# An antibody Fv against a bacterial toxin

The starting design is an antibody Fv that sits across the loops and helices of a bacterial toxin.

Target: MKTYSWDTKKNETLKKLRGISFEEIVYYLSAGHLMDVIDNNKYPDQSIFVIEMNKYIYLVPFKETENQITLITIFKSRKATKKYLKSRK

Starting design: VH: EVQLVESGGGLVQPGGSLRLSCAASGFTISSYKMSWVRQAPGKGLEWVASIFPSAGRTDYADSVKGRFTISADTSKNTAYLQMNSLRAEDTAVYYCARIDSGVPAMDLWGQGTLVTVSS VL: DIQMTQSPSSLSASVGDRVTITCRASQDIDEYLAWYQQKPGKAPKLLIYSAFFLQSGVPSRFSGSGSGTDFTLTISSLQPEDFATYYCQQDYSSLLTFGQGTKVEIK

Folding the sequences together gives this model.
């Protein structure tokens, strides 16, 4: 079982300016809202969690080691929302 | 303290070649993406090339593709820009920058090296 | 390539003014946008990354906002050291592009 970590200052900024947190991301991952894991073409040492939250897709880049997952940031994505949710029904 | 130091700039004739170096200290370049950004006199910033040394991945602006080659020697903690078939429009200050993928952005810049391509 | 267009190209302002600079991307870039400050004869300096995160050591009078195609850099109360040229830059593509720059001058 891997532990999650993140930059505390960045998490506080996300809470303040976007109303979202890495703690919520961990909750949604454990609750089965993970839609996909994709490669980060810009940063080959990262992958991206594709997470559904409140009918929208959030992209969460992360780095992974044997024992730890480091969450980098949280992006809300219109393009990914269209791709992953457009065919729901 | 972390820093980047560019070297290798100078005066060169059109069609000539130069090799720029970007020596890093205080951090290991293999953990970052390294970029070259140039600025012609009185003009804005133009991205030139990037390398992610751990993956060997390179990317180039269309304006330099086929003429410039970015590389890295992680044992020397140095990135390079080999510039061939130089043109007058390549005249610029060339900056080396580090991209921290956790940011992501160019969070560390060198002071630049001037390349002048002139007859 | 993704084109980044800044507005205005230049502006004149006084110390204490609120300054707003905009940046438009030619396509949706989510929040993959950075802002840089450059003073004459100096290397650029990172101010804002991922549209709204303030880089360490950057004064809190700087802020960023926007997502998609329209982005804004705001200086809430202009200081003498803020007269410089500002650039936006997208990191959505591996082919990075900068805006053309916005020069902020003393009125």
């Amino acid at each position: 079982m891997k532990t999650y970590s993140w930059d505390t200052k960045k998490n506080e900024t996300l809470k303040k300016l976007r109303g979202i947190s890495f703690e919520e991301i961990v909750y949604y991952l454990s609750a089965g809202h993970l839609m996909d894991v994709i490669d980060n073409n810009k940063y080959p040492d990262q992958s991206i969690f594709v997470i559904e939250m409140n009918k929208y897709i959030y992209l969460v880049p992360f780095k992974e080691t044997e024992n730890q997952i480091t969450l980098i940031t949280i992006f809300k994505s219109r393009k990914a929302t269209k791709k992953y949710l457009k065919s729901r029904k | 303290e972390v820093q980047l130091v560019e070297s290798g700039g100078g005066l060169v004739q059109p069609g000539g070649s130069l090799r720029l170096s970007c020596a890093a200290s205080g951090f290991t370049i293999s953990s970052y993406k390294m970029s070259w950004v140039r600025q012609a006199p009185g003009k804005g910033l133009e991205w030139v090339a990037s390398i992610f040394p751990s993956a060997g991945r390179t990317d180039y602006a269309d304006s330099v593709k086929g003429r410039f080659t970015i590389s890295a020697d992680t044992s020397k903690n140095t990135a390079y820009l080999q510039m061939n078939s130089l043109r007058a429009e390549d005249t610029a200050v060339y900056y080396c920058a580090r991209i921290d993928s956790g940011v992501p952005a160019m969070d560390l810049w060198g002071q630049g090296t001037l390349v002048t391509v002139s007859s | 390539d993704i084109q980044m267009t800044q507005s205005p190209s230049s502006l004149s302002a006084s110390v204490g003014d609120r300054v707003t600079i905009t940046c438009r991307a030619s396509q949706d870039i989510d929040e993959y946008l950075a802002w840089y400050q450059q003073k004459p004869g100096k290397a650029p300096k990172l101010l804002i990354y991922s549209a709204f995160f303030l880089q360490s050591g950057v004064p809190s009078r700087f802020s960023g906002s926007g997502s998609g195609t329209d982005f804004t850099l705001t200086i809430s109360s202009l200081q003498p050291e803020d007269f410089a040229t500002y650039y936006c830059q997208q990191d959505y593509s591996s082919l990075l592009t900068f805006g053309q720059g916005t020069k902020v001058e003393i009125k």

Numbering is sequential along each chain; binder residues are marked heavy or light, and unmarked residues are the target's. The heavy CDRs and light CDR3 surround the N41–Q46 loop. Light CDR2 lies against the K10–R18 helix, and light CDR1 meets F75 and S77. All structures and binding effects here are model predictions, and experiments might disagree.

## Heavy CDR3 and the target helix

Problem: Heavy G102 hydrogen-bonds to K10 through its backbone. What is the predicted binding outcome of heavy G102R?

Solution: A large reduction. The mutant has no reliable pose, but arginine may be repelled by nearby K10 and K63.

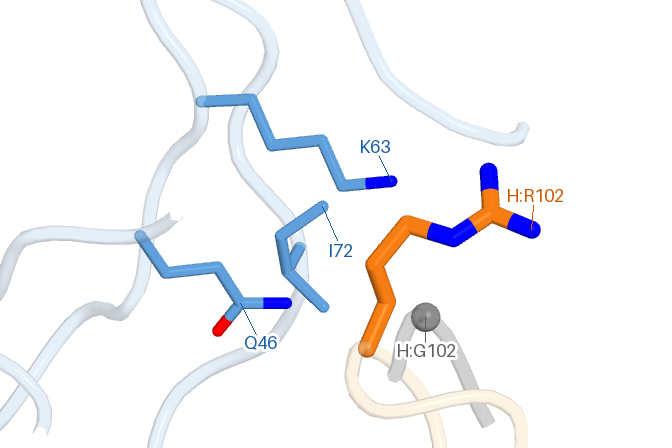
Heavy G102R is overlaid on the earlier pose, with the old residue gray, the new orange, and target Q46, K63 and I72 blue. These views use one predicted model apiece and draw its polar contacts as dashes; the discussion ignores those that don't recur across predictions.

Problem: Light F52 rests on T13, L17 and R18. Is predicted binding preserved, improved or reduced by light F52S plus heavy G102L, beside K10?

Solution: Greatly reduced, with no dependable pose. Lost helix packing, crowding by leucine, or both could be responsible.

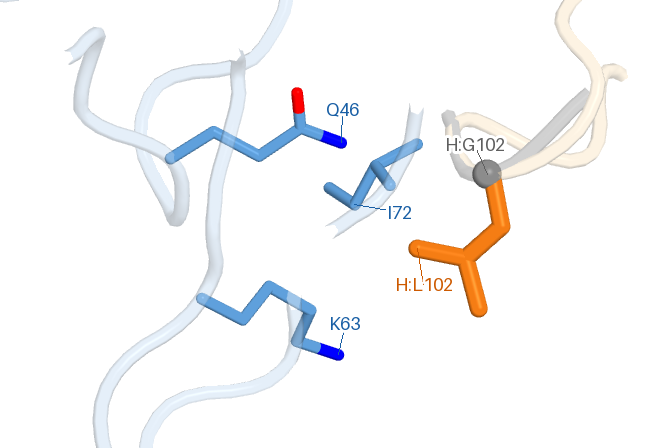
Heavy G102L is shown with target Q46, K63 and I72.

Problem: Light Y49 lies against K10, and light F52 farther along that helix. Is light Y49E with light F52Y worth pursuing?

Solution: No, it is predicted to bind worse. The pose is uncertain, and neither mutation can be blamed alone.

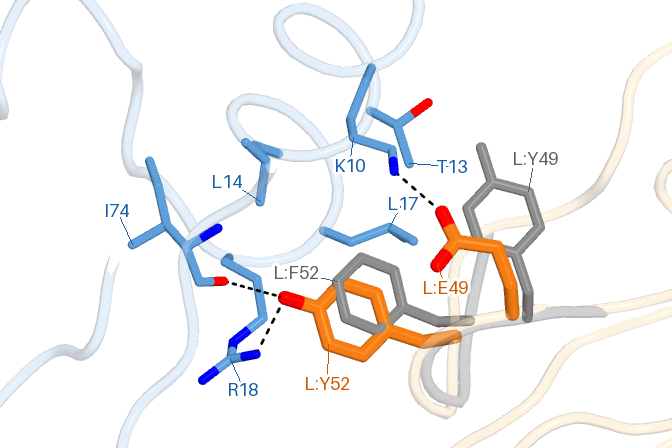
Light Y49E and F52Y are shown with target K10, T13, L14, L17 and R18.

Problem: Light F52M alone replaces the ring covering T13, L17 and R18. Which way, if any, does predicted binding move?

Solution: Downward. Methionine reaches L14, L17 and R18, but a flexible chain probably fits this surface less well than a flat ring.

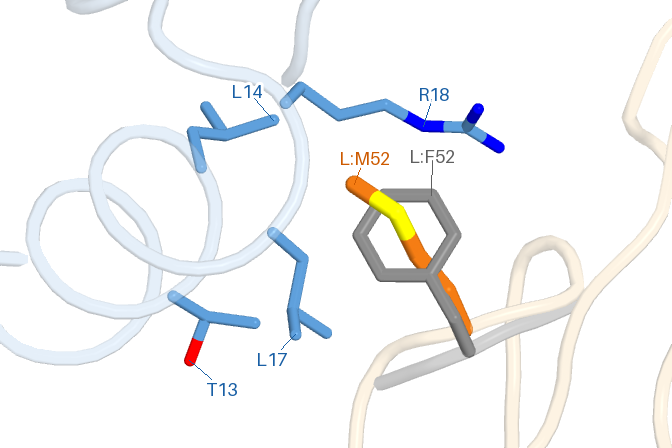
Light F52M is shown with target T13, L14, L17 and R18.

## Around N41 and K42

Problem: Heavy R57 hydrogen-bonds to the N41 backbone, while light L96 has no consistent contact. Does heavy R57I with light L96Y strengthen the hold?

Solution: No, predicted binding stays roughly level. Isoleucine meets P44 and tyrosine grazes Y43, perhaps offsetting the lost hydrogen bonds to N41 and between light D91 and Y43.

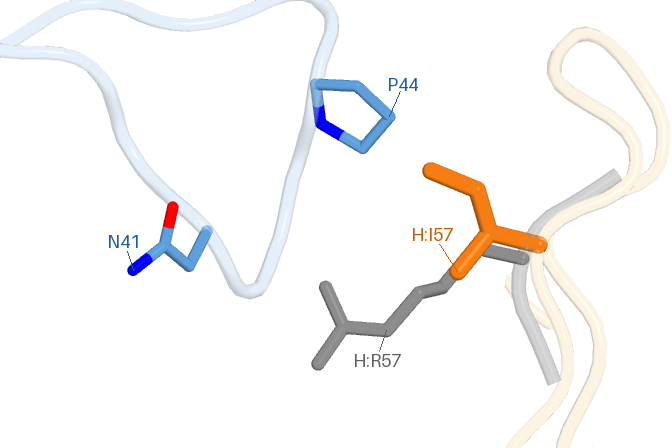
Heavy R57I is shown with target N41 and P44.

Problem: Say we engineer heavy R57Q at that N41 contact, plus light S94R where serine brushes K42. Gain, loss or no real change?

Solution: A large predicted gain, making this the best design so far. Glutamine keeps the N41 bond and adds packing against P44, while arginine lies along N41 and K42. The added packing plausibly outweighs a lost hydrogen bond from heavy S101 to Q46, though each mutation's share is unknown. Both carry forward.

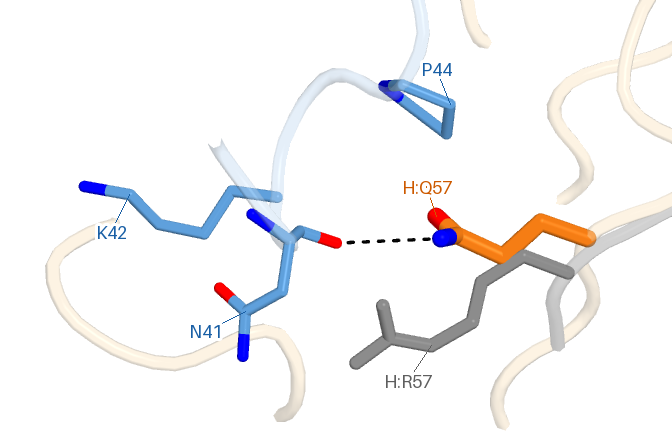
Heavy R57Q is shown with target N41, K42 and P44.

## The Y43 loop and the helix

Problem: Light D91 hydrogen-bonds to Y43 and, through its backbone, K42; light F52 covers the helix. What is the predicted outcome of light F52Y with light D91Y?

Solution: A large reduction from the best design so far. No pose is trustworthy, though a bulky ring may crowd Y43.

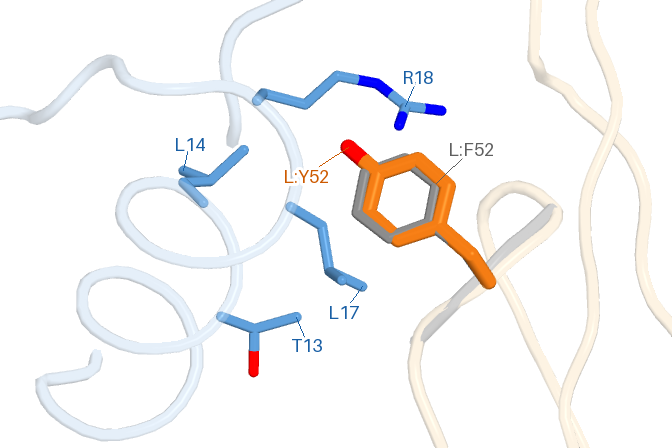
Light F52Y is overlaid on the earlier pose beside target T13, L14, L17 and R18.

Problem: Light F53 covers K10, T13 and L14. Is predicted binding preserved, improved or reduced by light F53S plus light D91A, at the Y43 contact?

Solution: Sharply reduced, without a settled pose. Shortening both side chains probably removes support from two patches at once.

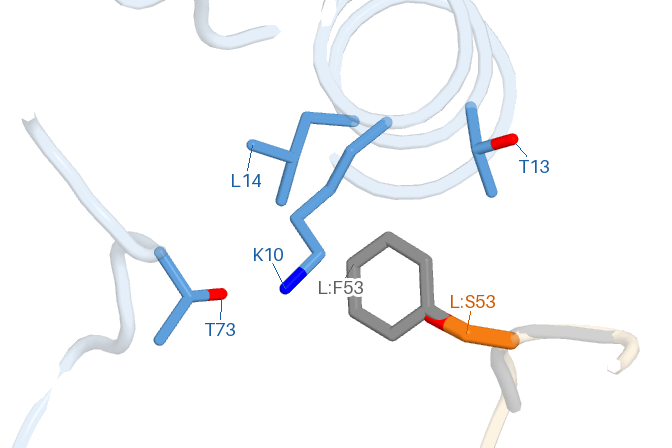
Light F53S is overlaid on the earlier pose beside target K10, T13 and L14.

Problem: Heavy F52 rests on P44 and D45; heavy S101 touches Y43 and hydrogen-bonds to Q46 and K63. Is heavy F52D with heavy S101T worth pursuing?

Solution: No, predicted binding is far worse. The pose is unresolved, but aspartate may repel D45, and threonine may fit poorly.

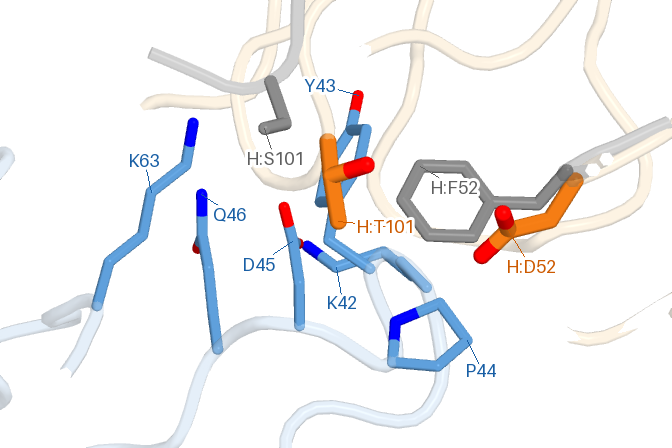
Heavy F52D and S101T are overlaid on the earlier pose beside target Y43, P44, D45, Q46 and K63.

Problem: Heavy S101A removes the hydroxyl bonded to K63, and light D30S changes a residue touching F75. Which way, if any, does predicted binding move?

Solution: Steeply downward. Alanine retains the Y43 and Q46 contacts, and serine bonds to the K76 backbone. However, the K63 bond disappears, as does light D91's bond to Y43, and these losses may add up.

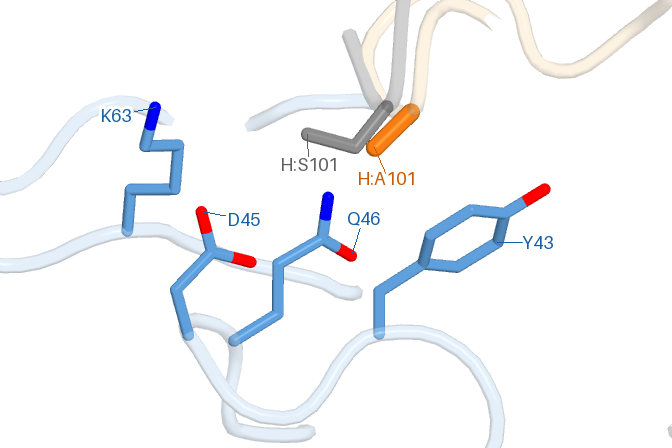
Heavy S101A is shown with target Y43, D45, Q46 and K63.

## The K79 edge and other contacts

Problem: Light Y92 only skims K42 and K79. Does light Y92D strengthen the hold?

Solution: Yes, predicted binding strengthens, and the mutation joins the best design so far. Light D92 and D30 both form salt bridges with K79, and light E31 settles against F75. Negative charge appears to suit this edge.

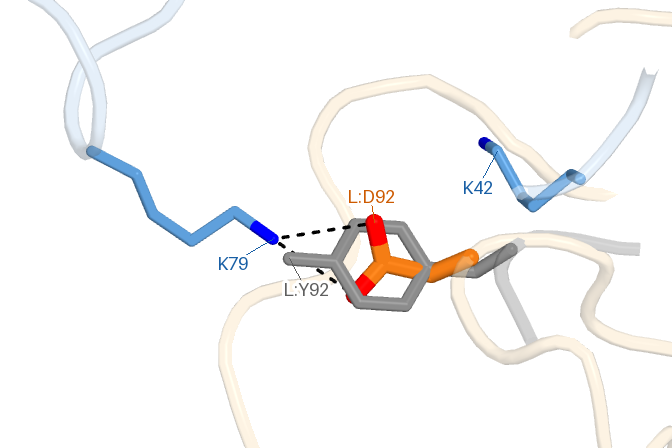
Light Y92D is shown with target K42 and K79.

Problem: Say we introduce light F52M at the helix and light D92E at the K79 salt bridge. Gain, loss or no real change?

Solution: A predicted loss. Glutamate keeps the bridge, whereas methionine gives up T13 and L14. Its earlier result alone makes methionine the likelier cause.

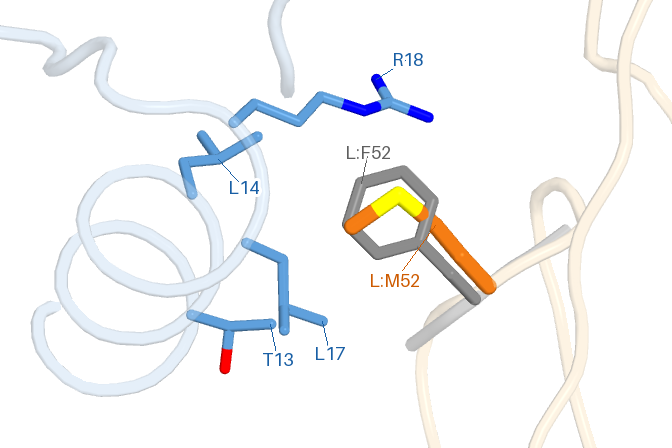
Light F52M is shown with target T13, L14, L17 and R18.

Problem: Heavy G102V alters the residue bonded to K10, and light D92Y replaces K79's partner. What is the predicted outcome?

Solution: A reduction. Valine keeps the backbone bond and touches K63, but tyrosine forfeits the salt bridge. That reversal may suffice to explain the drop.

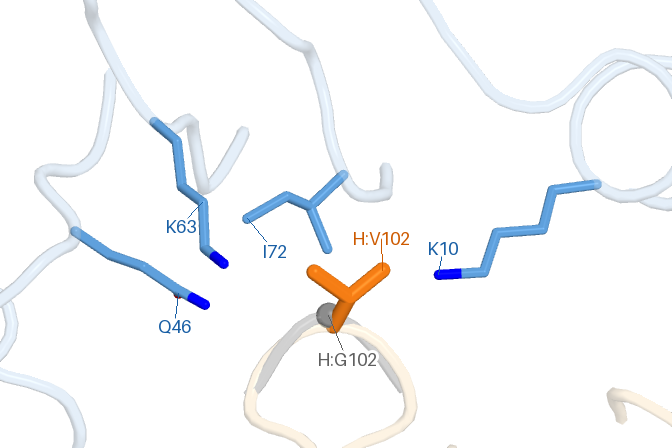
Heavy G102V is shown with target K10, Q46, K63 and I72.

## Across the loop and helix faces

Problem: Heavy P104 and light D91 both contact Y43. Is predicted binding preserved, improved or reduced by heavy P104W with light D91V?

Solution: Greatly reduced. Tryptophan reaches Y43, Q46 and P61, but valine loses the hydrogen bonds to K42 and Y43. Light D92 gains a bridge to K42 while light D30 loses its bridge to K79. The new contacts apparently cannot replace the original polar network.

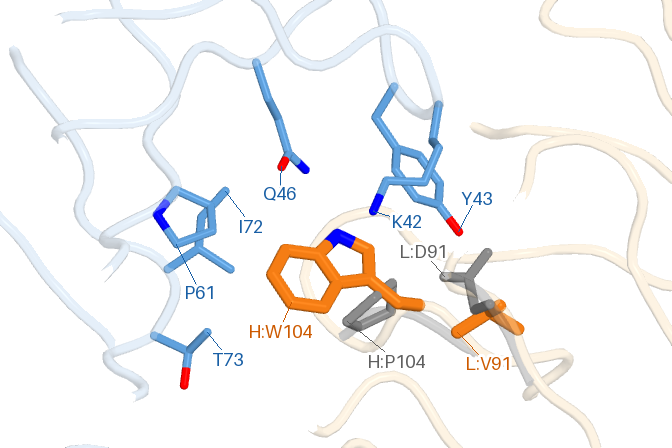
Heavy P104W and light D91V are shown with target K42, Y43, Q46 and P61.

Problem: Light F52 spans T13, L14, L17 and R18. Is light F52Q worth pursuing?

Solution: No, it is expected to bind worse. Glutamine merely brushes L17 and R18, and hydrogen bonds rearrange around heavy S101 and light D30. A polar amide seems ill suited to these leucines.

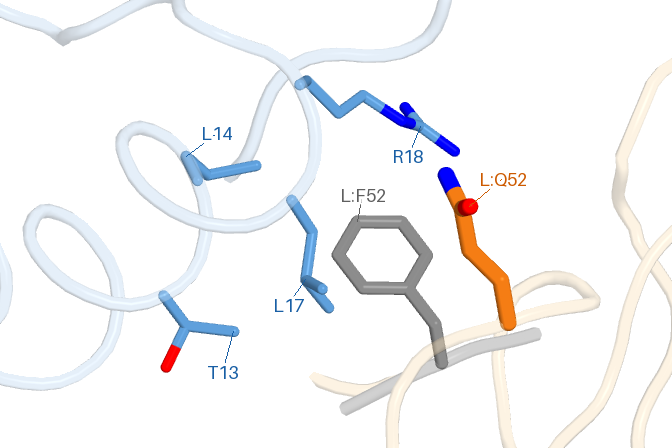
Light F52Q is shown with target T13, L14, L17 and R18.

Problem: Heavy A55 touches P44, and light S93 grazes K42. Which way, if any, does heavy A55Y with light S93D move predicted binding?

Solution: Neither way appreciably, so neither mutation is kept. Tyrosine adds contact with D45 and aspartate still only grazes K42, suggesting tolerant peripheral positions.

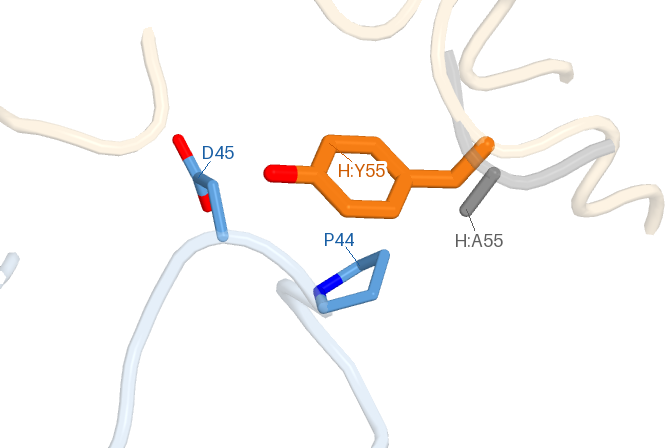
Heavy A55Y is shown with target P44 and D45.

Problem: Heavy G102 bonds to K10, and light Y32 leans on K42 and F75. Say we introduce heavy G102D and light Y32H. Gain, loss or no real change?

Solution: A predicted gain, and both carry forward. Aspartate keeps the backbone bond and adds a salt bridge to K63, while histidine retains only F75. Charge pairing is a plausible reason, although neither mutation is tested alone.

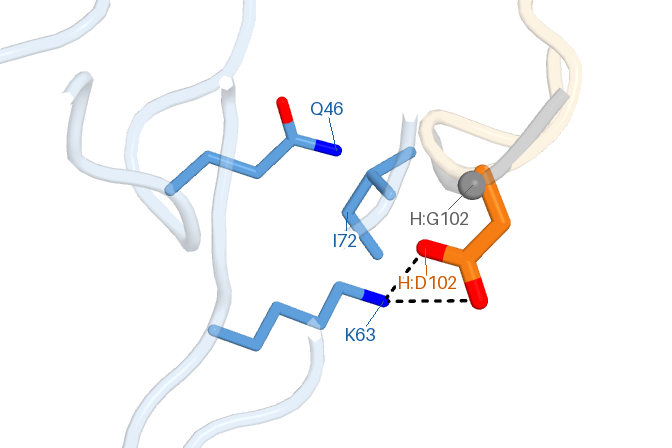
Heavy G102D is shown with target Q46, K63 and I72.

Problem: Light F53 still covers K10, T13 and L14. Does light F53S alone strengthen the hold?

Solution: No, predicted binding weakens. Serine hardly reaches K10 and T13, and heavy D102 loses its backbone bond to K10. The ring probably both covers the helix and helps position K10.

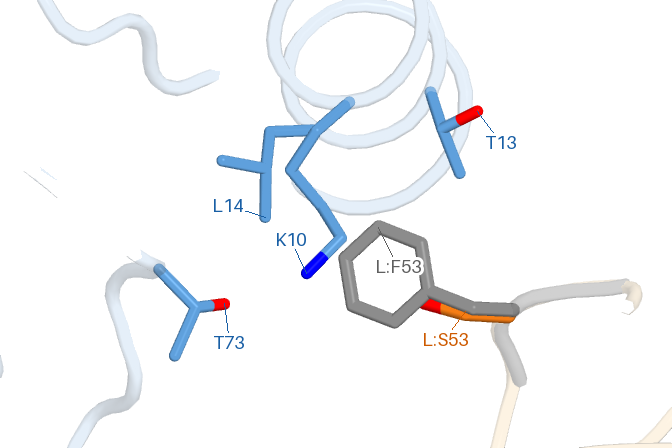
Light F53S is shown with target K10, T13, L14 and T73.

## The whole interface

The best design overall carries heavy R57Q and G102D with light Y32H, Y92D and S94R. It is predicted to bind far better than the start, with a confidently modelled interface.

Final design: VH: EVQLVESGGGLVQPGGSLRLSCAASGFTISSYKMSWVRQAPGKGLEWVASIFPSAGQTDYADSVKGRFTISADTSKNTAYLQMNSLRAEDTAVYYCARIDSDVPAMDLWGQGTLVTVSS VL: DIQMTQSPSSLSASVGDRVTITCRASQDIDEHLAWYQQKPGKAPKLLIYSAFFLQSGVPSRFSGSGSGTDFTLTISSLQPEDFATYYCQQDDSRLLTFGQGTKVEIK

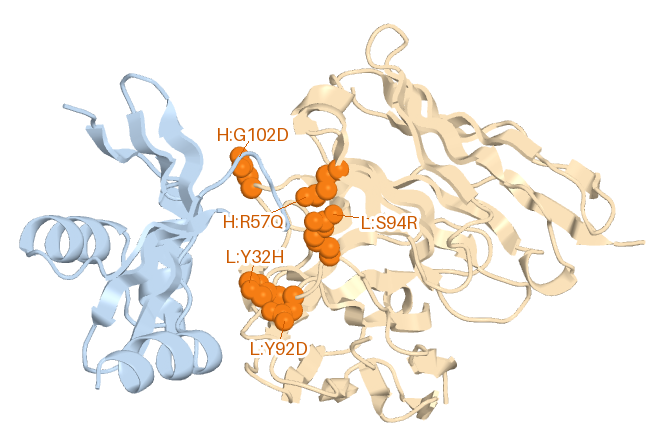
The final complex shows the target in pale blue, the binder in pale orange, and side chains changed from the start as orange spheres.

Against the target helix, the predictions favor phenylalanine at light 52 and 53. Around Y43 and P44, they favor keeping heavy F52's ring, compact heavy S101 and P104, and hydrogen-bonding light D91, although this evidence comes from paired mutations. Beside N41, they favor heavy Q57 together with light R94, whose long polar side chains also provide packing.

The predictions also favor acids facing two target lysines: light D92 at K79 and, alongside light H32, heavy D102 at K63. They argue against arginine at heavy 102, small or flexible replacements for the helix-facing rings, and trading the polar contacts around Y43 for bulk.